User: The target is a WYL domain-containing protein from Bacteroidales, possibly a single domain of it: MLAVTFLPLDLKKRKAMGKLEKCLYIVELLSRGKPMSLREINEHWEYSSFYDGELLPKSFGRYKEYVSAVFAIDIECDKRTNKYYIANPDYIENNALYKYLLSAFHVEALVELAMKHKDCVVLENAPSGVEYLQLILKAIDQGVVIEFDYYSFNKKTVTHQQRIPCFLKTWEQRWYLIAEPLSRKTPTVYALERISNLRLSEERATPSPDIKPQTYFDACFGVNHEVCPPQLIKLKVYGSQVDYIKARPLHESQQEIETGEGWSIFSYWLRPSYNFYQAVLWNREKVEVLEPVEVRNEVREIVERICSYYIK

The starting minibinder is: GKLSKRDEKMLMAMAQLVQRTEDRLERAEKSGGSPQEIQILRVALNQLRILLDPFIKELDKALQ

Folding the sequences together gives this model.
């Protein structure tokens, strides 16, 4: 609730913000672990969208002082090499908030390089609807109802919606809005890519207090909100897929509970749903549901249907 | 509790990054920027906004 209040900020104080952006650029650059001379820093700075001329020793000194005073990050110089480095890197590693901010600045630095090398960069299309995030967060902050058009795949039509925005969730690089109907019945999950013509209304309403963003999807999978009891699910993973599943866990409850030659067994505590079965089947024949039997049988039925398409 | 001055500055910096990328995309779309330029900015904006979710969650922890 309080975090939403700060997101739609007024950035009109550009001079102070410009100094902050330069300071974070320098910290992000040095946080990569390679000590750098001021000349080397300027070589990277030249490609920055913040570039407004070479960083001179006097200006760089002021940025170091600002970084130390504001973020408690100490930039020092090895006088033998004339290379700058972060003297207290443990601070960055132990501050999760700063780590996400640095990740954001890393994205920005790569944008500049990608712009200069467009012919060498191939990108997937970004999902639509991202432009509505600020309006939705503003509506949540102001406690107002939103109106929008929504394309329903089930109905194959566009319908007009009036909803109390509750919170936003990401899953698989896409954005979803959880919104309560004015009737105060069960909230609906809306994919932002299927939203159009979103606007704030003058009607005031705030979410039911029992809708708690941090726990709403506890033991759920993806964006399927289920109310059935959670189950202990065991998956056997074969071959090289074990390493992929370990590197990118299927669910936050994942635990490796047994290993063998050419396989591992992982446990999960979750409510099975459409998105869960999609995730299991994404792994083709490399993943087998061991238990519970109801979940195993659901996968069997899906695979039998798939098999029927190919057996003649 | 209350957000520290440092946490407020980090929030302002994150918001400024998102706003700056949004402004660049809007200008590219209005001025007929290349399709590749627009695609780079859209991908970047999506990545920045995905980073907002865990960032906000960490701010919420600081208030508890």
């Amino acid at each position: 609730m309080l975090a939403v209040t700060f997101l739609p900020l007024d950035l009109k104080k550009r001079k102070a913000m410009g100094k902050l952006e330069k300071c974070l650029y320098i910290v992000e650059l040095l946080s990569r672990g390679k000590p750098m001379s001021l000349r080397e820093i300027n070589e990277h700075w030249e490609y920055s969208s913040f570039y407004d001329g070479e960083l001179l020793p006097k200006s760089f000194g002021r940025y170091k002082e600002y970084v130390s005073a504001v973020f408690a990050i100490d930039i020092e110089c090895d006088k033998r090499t004339n290379k700058y480095y972060i003297a207290n890197p443990d601070y960055i590693e132990n501050n999760a908030l700063y780590k996400y901010l640095l990740s954001a600045f890393h994205v920005e630095a790569l944008v500049e390089l990608a712009m200069k090398h467009k012919d060498c960069v191939v990108l997937e299309n970004a999902p639509s609807g991202v432009e509505y995030l600020q309006l939705i967060l503003k509506a949540i902050d102001q406690g107002v109802v939103i109106e929008f058009d929504y394309y329903s795949f089930n109905k194959k039509t566009v319908t007009h919606q009036q909803r109390i925005p509750c919170f936003l969730k990401t899953w698989e690089q896409r954005w979803y809005l959880i919104a309560e109907p004015l009737s105060r019945k069960t909230p609906t999950v809306y994919a932002l890519e299927r939203i159009s013509n979103l606007r704030l209304s003058e009607e005031r309403a705030t979410p039911s207090p029992d809708i708690k963003p941090q726990t709403y999807f506890d033991a759920c999978f993806g964006v399927n909100h289920e109310v059935c009891p959670p189950q202990l699910i065991k998956l056997k993973v074969y071959g090289s897929q074990v390493d992929y599943i370990k590197a990118r866990p299927l669910h936050e409850s994942q635990q490796e509970i047994e290993t063998g030659e050419g396989w591992s067994i992982f446990s999960y505590w979750l409510r099975p749903s459409y998105n869960f079965y999609q995730a299991v089947l994404w792994n083709r024949e490399k993943v087998e549901v061991l238990e519970p039997v109801e979940v195993r049988n659901e996968v069997r039925e899906i695979v039998e249907r798939i098999c029927s398409y190919y057996i003649k | 509790g209350k957000l520290s001055k440092r946490d407020e500055k980090m929030l302002m910096a994150m918001a400024q990054l998102v706003q700056r990328t949004e402004d660049r995309l809007e200008r590219a779309e209005k001025s007929g920027g290349s399709p590749q330029e627009i695609q780079i900015l859209r991908v970047a904006l999506n990545q920045l906004r995905i980073l907002l979710d865990p960032f906000i969650k960490e701010l919420d922890k600081a208030l508890q």

Expert: All structures here, and all verdicts on whether binding rises, falls or holds, are computed rather than measured.

User: The binder's Arg24 forms salt bridges with the target's Glu108 and Glu112. Where does the arginine 24 to lysine variant stand against the starting baseline?

Expert: About level in predicted binding, so Arg24 stays. Lysine makes both salt bridges, suggesting that either positive side chain suits this acidic patch.

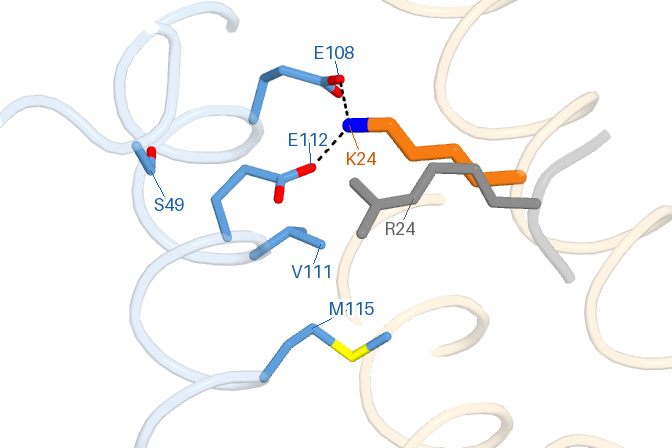
Arginine 24 to lysine near the target's Glu108 and Glu112, with the old side chain gray, the new one orange and target residues blue. In every panel, a dashed line is a polar contact in that particular model; the discussion ignores those that don't recur across predictions.

User: Arg20 touches the target's Phe50 and pairs with Glu108 and Glu112, while Asn46 meets the target's Pro127 and hydrogen-bonds to its Gln173 backbone. After arginine 20 to methionine plus asparagine 46 to tyrosine, how well does the design bind?

Expert: Less well, the prediction says, and neither is kept. Met20 touches the target's Met17, Glu21 and Glu108, and Tyr46 its Val130 and Trp175. Losing the salt bridges, the backbone bond or both could be responsible.

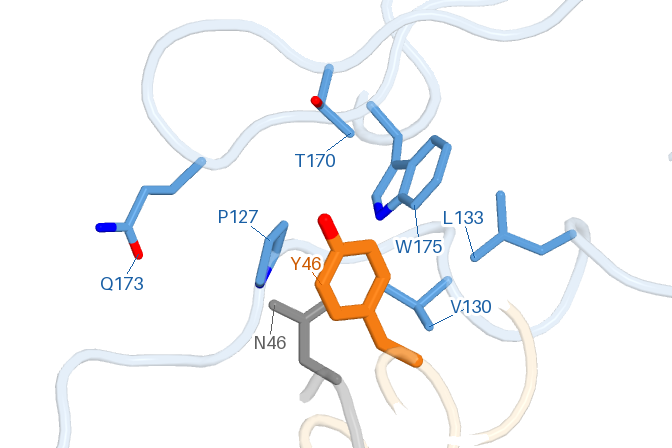
Asparagine 46 to tyrosine, with the target's Pro127, Val130, Gln173 and Trp175.

User: Asp53 has no steady contact with the target. Is aspartate 53 to tyrosine worth making?

Expert: Probably, yes. A gain in binding is predicted, and Tyr53 joins the baseline. It lies against the target's Leu168 and Trp175 and hydrogen-bonds to the Leu168 backbone. The larger aromatic side chain seems to reach surface that aspartate leaves unused.

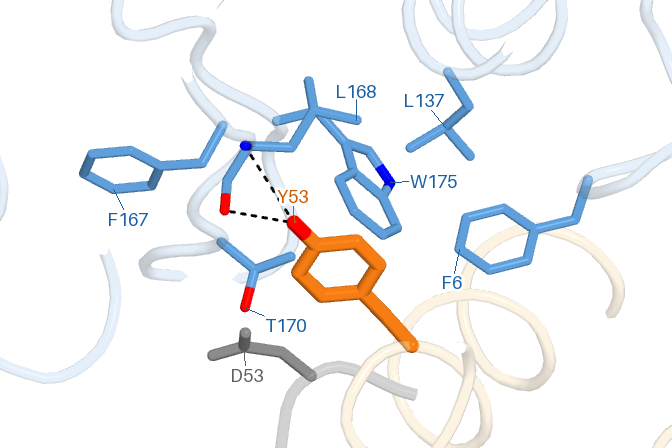
Aspartate 53 to tyrosine, with the target's Leu137, Leu168 and Trp175.

User: Leu17, in the binder's first helix, rests against the target's Ala104, Phe105 and Glu108. Does leucine 17 to valine damage the interface?

Expert: No, binding is expected to benefit, and Val17 is carried forward. It keeps the same partners. Elsewhere, binder Arg6 gains a hydrogen bond to the target's Tyr91, and the salt bridge to target Glu108 passes from Arg24 to Arg20. The shorter side chain may let the helix settle more favorably.

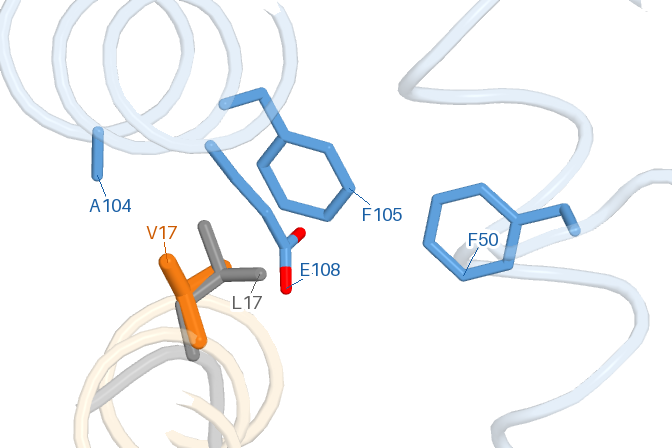
Leucine 17 to valine, with the target's Ala104, Phe105 and Glu108.

User: Ala44 only grazes the target's Val107 and Val111. Suppose alanine 44 to glycine is introduced. What happens to binding?

Expert: Little change is predicted, so Ala44 remains. Glycine grazes the same valines, and the alanine methyl group apparently contributes little.

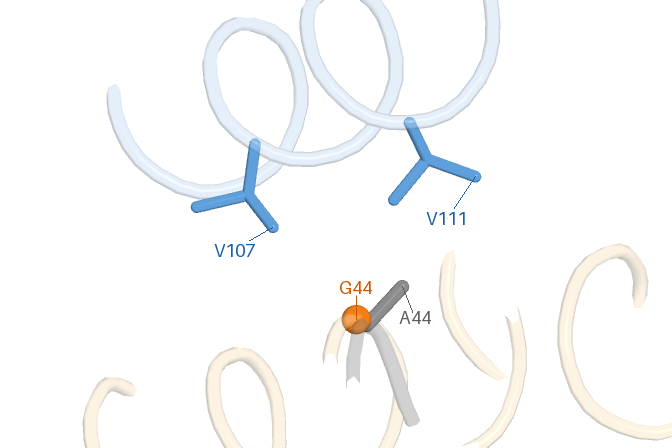
Alanine 44 to glycine, with the target's Val107 and Val111.

User: Glu8 has no lasting target contact, while Asn46 touches the target's Pro127 and hydrogen-bonds to its Trp175 and Gln173 backbone. Where does glutamate 8 to glutamine with asparagine 46 to tyrosine stand?

Expert: Behind the baseline in predicted binding, so both are dropped. Gln8 finds no steady partner either. Tyr46 touches the target's Val130 and bonds to Trp175, but loses the backbone bond. That makes position 46 the likelier cause, though this variant cannot separate the replacements.

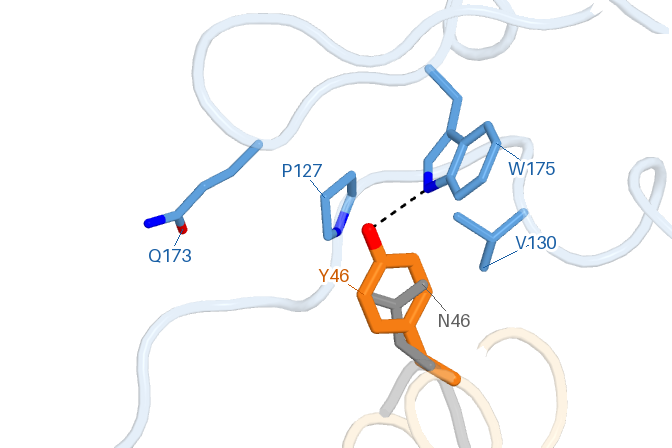
Asparagine 46 to tyrosine, shown among the target's Pro127, Val130, Gln173 and Trp175.

User: Lys9 lies against the target's Leu20. After lysine 9 to glutamate, how well does the design bind?

Expert: About as well as before in the model, and Lys9 stays. Glu9 only brushes the target's Leu20, Tyr66 and Val70. None of these is charged, which may be why reversing the charge is tolerated.

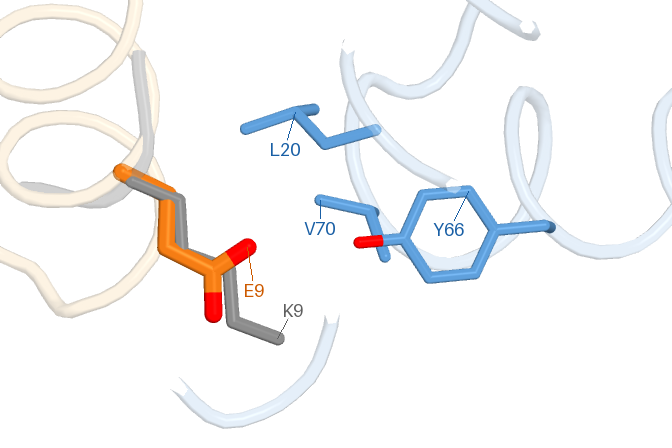
Lysine 9 to glutamate, with the target's Leu20, Tyr66 and Val70.

User: Ile50, in the second helix, sits against the target's Thr170, Gln173 and Trp175. Is isoleucine 50 to tryptophan worth it?

Expert: Probably not. Binding is predicted to fall, so Ile50 stays. Trp50 still touches the target's Thr170 and Trp175 but loses Gln173, and binder Asn46 loses its bond to that residue's backbone. The bulky ring may disturb the fit of its neighbors.

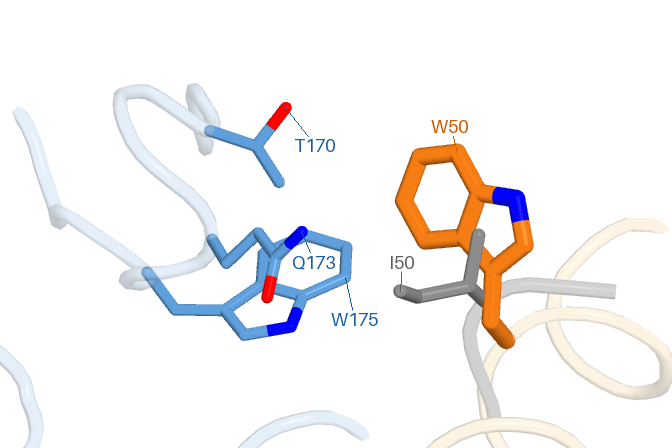
Isoleucine 50 to tryptophan, with the target's Thr170, Gln173 and Trp175.

User: Val17 contacts the target's Ala104, Phe105 and Glu108, and Leu63 scarcely reaches the target's Leu7. Does valine 17 to proline with leucine 63 to phenylalanine damage the interface?

Expert: Yes, modelled binding suffers, and neither is adopted. Pro17 keeps the same partners and Phe63 has no steady one, while binder Arg6, Asp7 and Lys9 lose contacts. Proline lacks the backbone hydrogen that helices use for bonding and may distort the first helix, but its effect is not isolated.

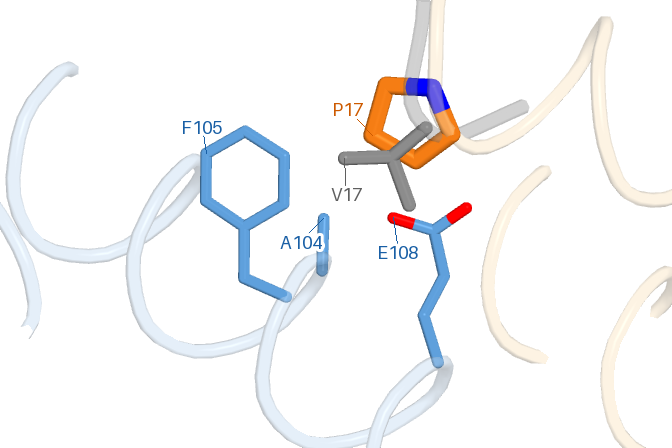
Valine 17 to proline, with the target's Ala104, Phe105 and Glu108.

User: Phe55 leans on the target's Tyr100. Suppose the replacement is phenylalanine 55 to methionine. What happens?

Expert: Hardly any change in binding is expected, and the baseline keeps Phe55. Methionine also meets Tyr100, so a flexible nonpolar chain seems able to stand in for the ring.

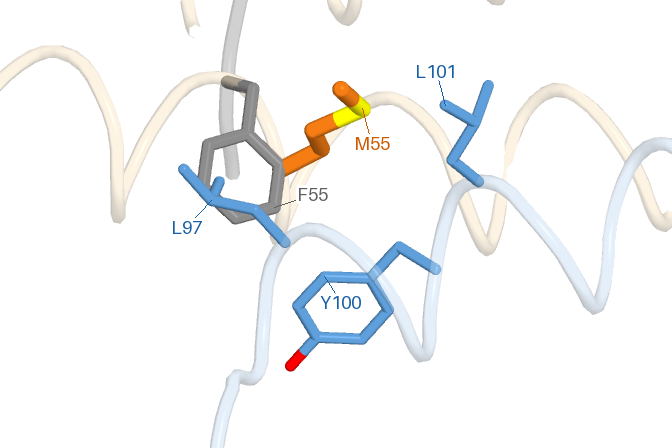
Phenylalanine 55 to methionine, with the target's Leu97, Tyr100 and Leu101.

User: Leu41 rests on the target's Met115. Where does leucine 41 to glycine stand against the baseline?

Expert: Behind it in computed binding, so Leu41 is retained. Glycine hardly reaches Met115. Losing that nonpolar contact probably matters, and glycine may also loosen the helix.

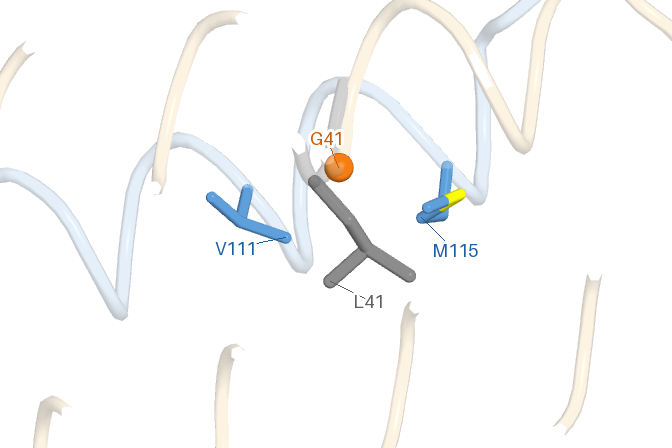
Leucine 41 to glycine, with the target's Val111 and Met115.

User: Ile40 sits among the target's Val111, Ala114, Met115 and Leu123. After isoleucine 40 to methionine, how well does the design bind?

Expert: Far less well, according to the prediction, so Ile40 stays. Met40 loses the target's Val111 and reaches its Lys118 and Val121. Binder Gln36 and Glu37 lose their contacts with Lys118, including a salt bridge. This hydrophobic patch may prefer a compact, branched shape to a longer one.

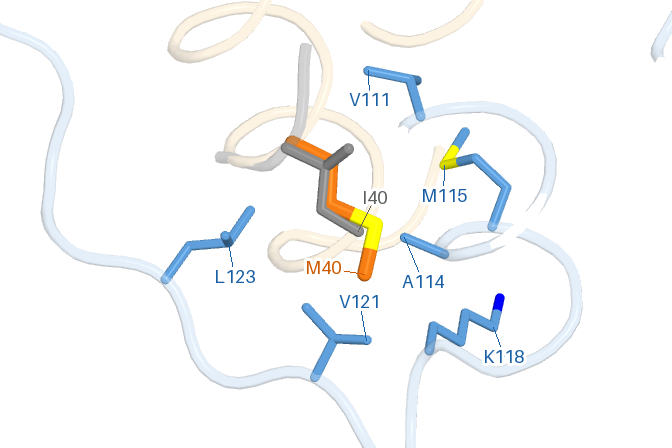
Isoleucine 40 to methionine, with the target's Val111, Met115, Lys118 and Leu123.

User: Leu11 touches the target's Leu97, and Val43 its Leu123 and Ala126. Is leucine 11 to tyrosine with valine 43 to arginine worth making?

Expert: Probably, yes. Stronger binding is predicted, and both enter the baseline. Tyr11 lies against the target's Val4 and Phe6 and hydrogen-bonds to the backbone of Thr5 and Leu7. Arg43 keeps valine's partners and adds bonds to the target's backbone at Glu124 and Asn125. Both plausibly help by engaging loop backbone, but neither can be credited separately.

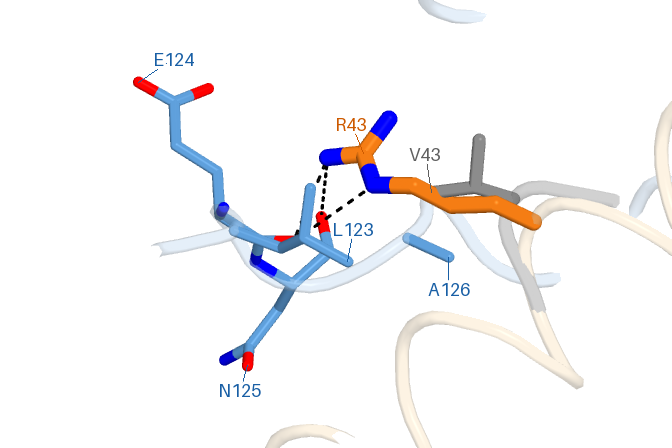
Valine 43 to arginine, with the target's Leu123, Glu124, Asn125 and Ala126.

User: Asn46 now hydrogen-bonds to the target's Pro127 backbone and touches Val130. Does asparagine 46 to tyrosine alone damage the interface?

Expert: Yes, binding is predicted to weaken, and Asn46 stays. Tyr46 touches the target's Pro127, Val130 and Trp175 and bonds to Trp175, but the backbone bond disappears, as does the one from binder Arg43 to target Glu124. Every Tyr46 variant loses a backbone bond at this position, and the ring's contacts apparently do not compensate.

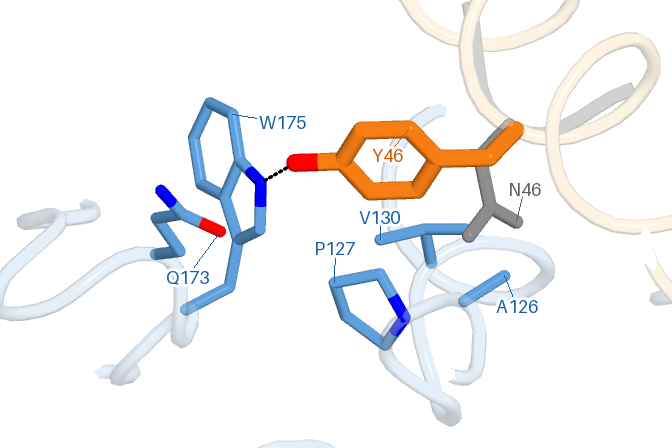
Asparagine 46 to tyrosine, with the target's Ala126, Pro127, Val130 and Trp175.

User: Which design is best overall?

Expert: The one combining aspartate 53 to tyrosine, leucine 17 to valine, leucine 11 to tyrosine and valine 43 to arginine. It is predicted to bind far better than the start, with a confidently modelled interface.

Its sequence is: GKLSKRDEKMYMAMAQVVQRTEDRLERAEKSGGSPQEIQILRRALNQLRILLYPFIKELDKALQ

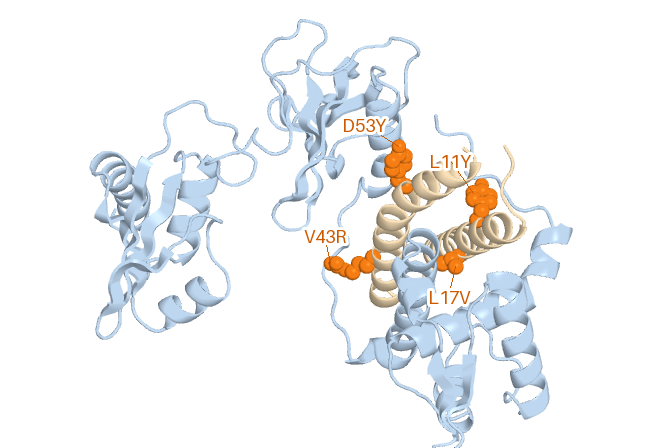
The whole final complex, with the target pale blue, the binder pale orange and side chains that differ from the start as orange spheres.

User: What does this target want from a binder?

Expert: The predictions favor a nonpolar face against the target's stretch from Leu97 to Met115, supplied by binder Met10, Met14, Val17, Ile40, Leu41, Leu48, Leu51 and Phe55. Shape appears to matter, with valine preferred to leucine at 17 and isoleucine strongly preferred to methionine at 40. Alongside, positive side chains at binder positions 20 and 24 meet the target's glutamates.

They also favor hydrogen bonds to the target's loop backbone, from Asn46 and from Tyr11 and Arg43 taken together. Tyrosine is favored at 53, though its partners are less certain: in the final model it touches the target's Gln134, Leu137 and Lys138 and bonds to Asp141.

In the binder, Glu9, Lys24, Gly44 and Met55 each look tolerated without gain. The predictions argue against Met40 above all, and also against Gly41, Tyr46 and Trp50. Pro17 and Met20 are suspect, but appear only alongside other replacements.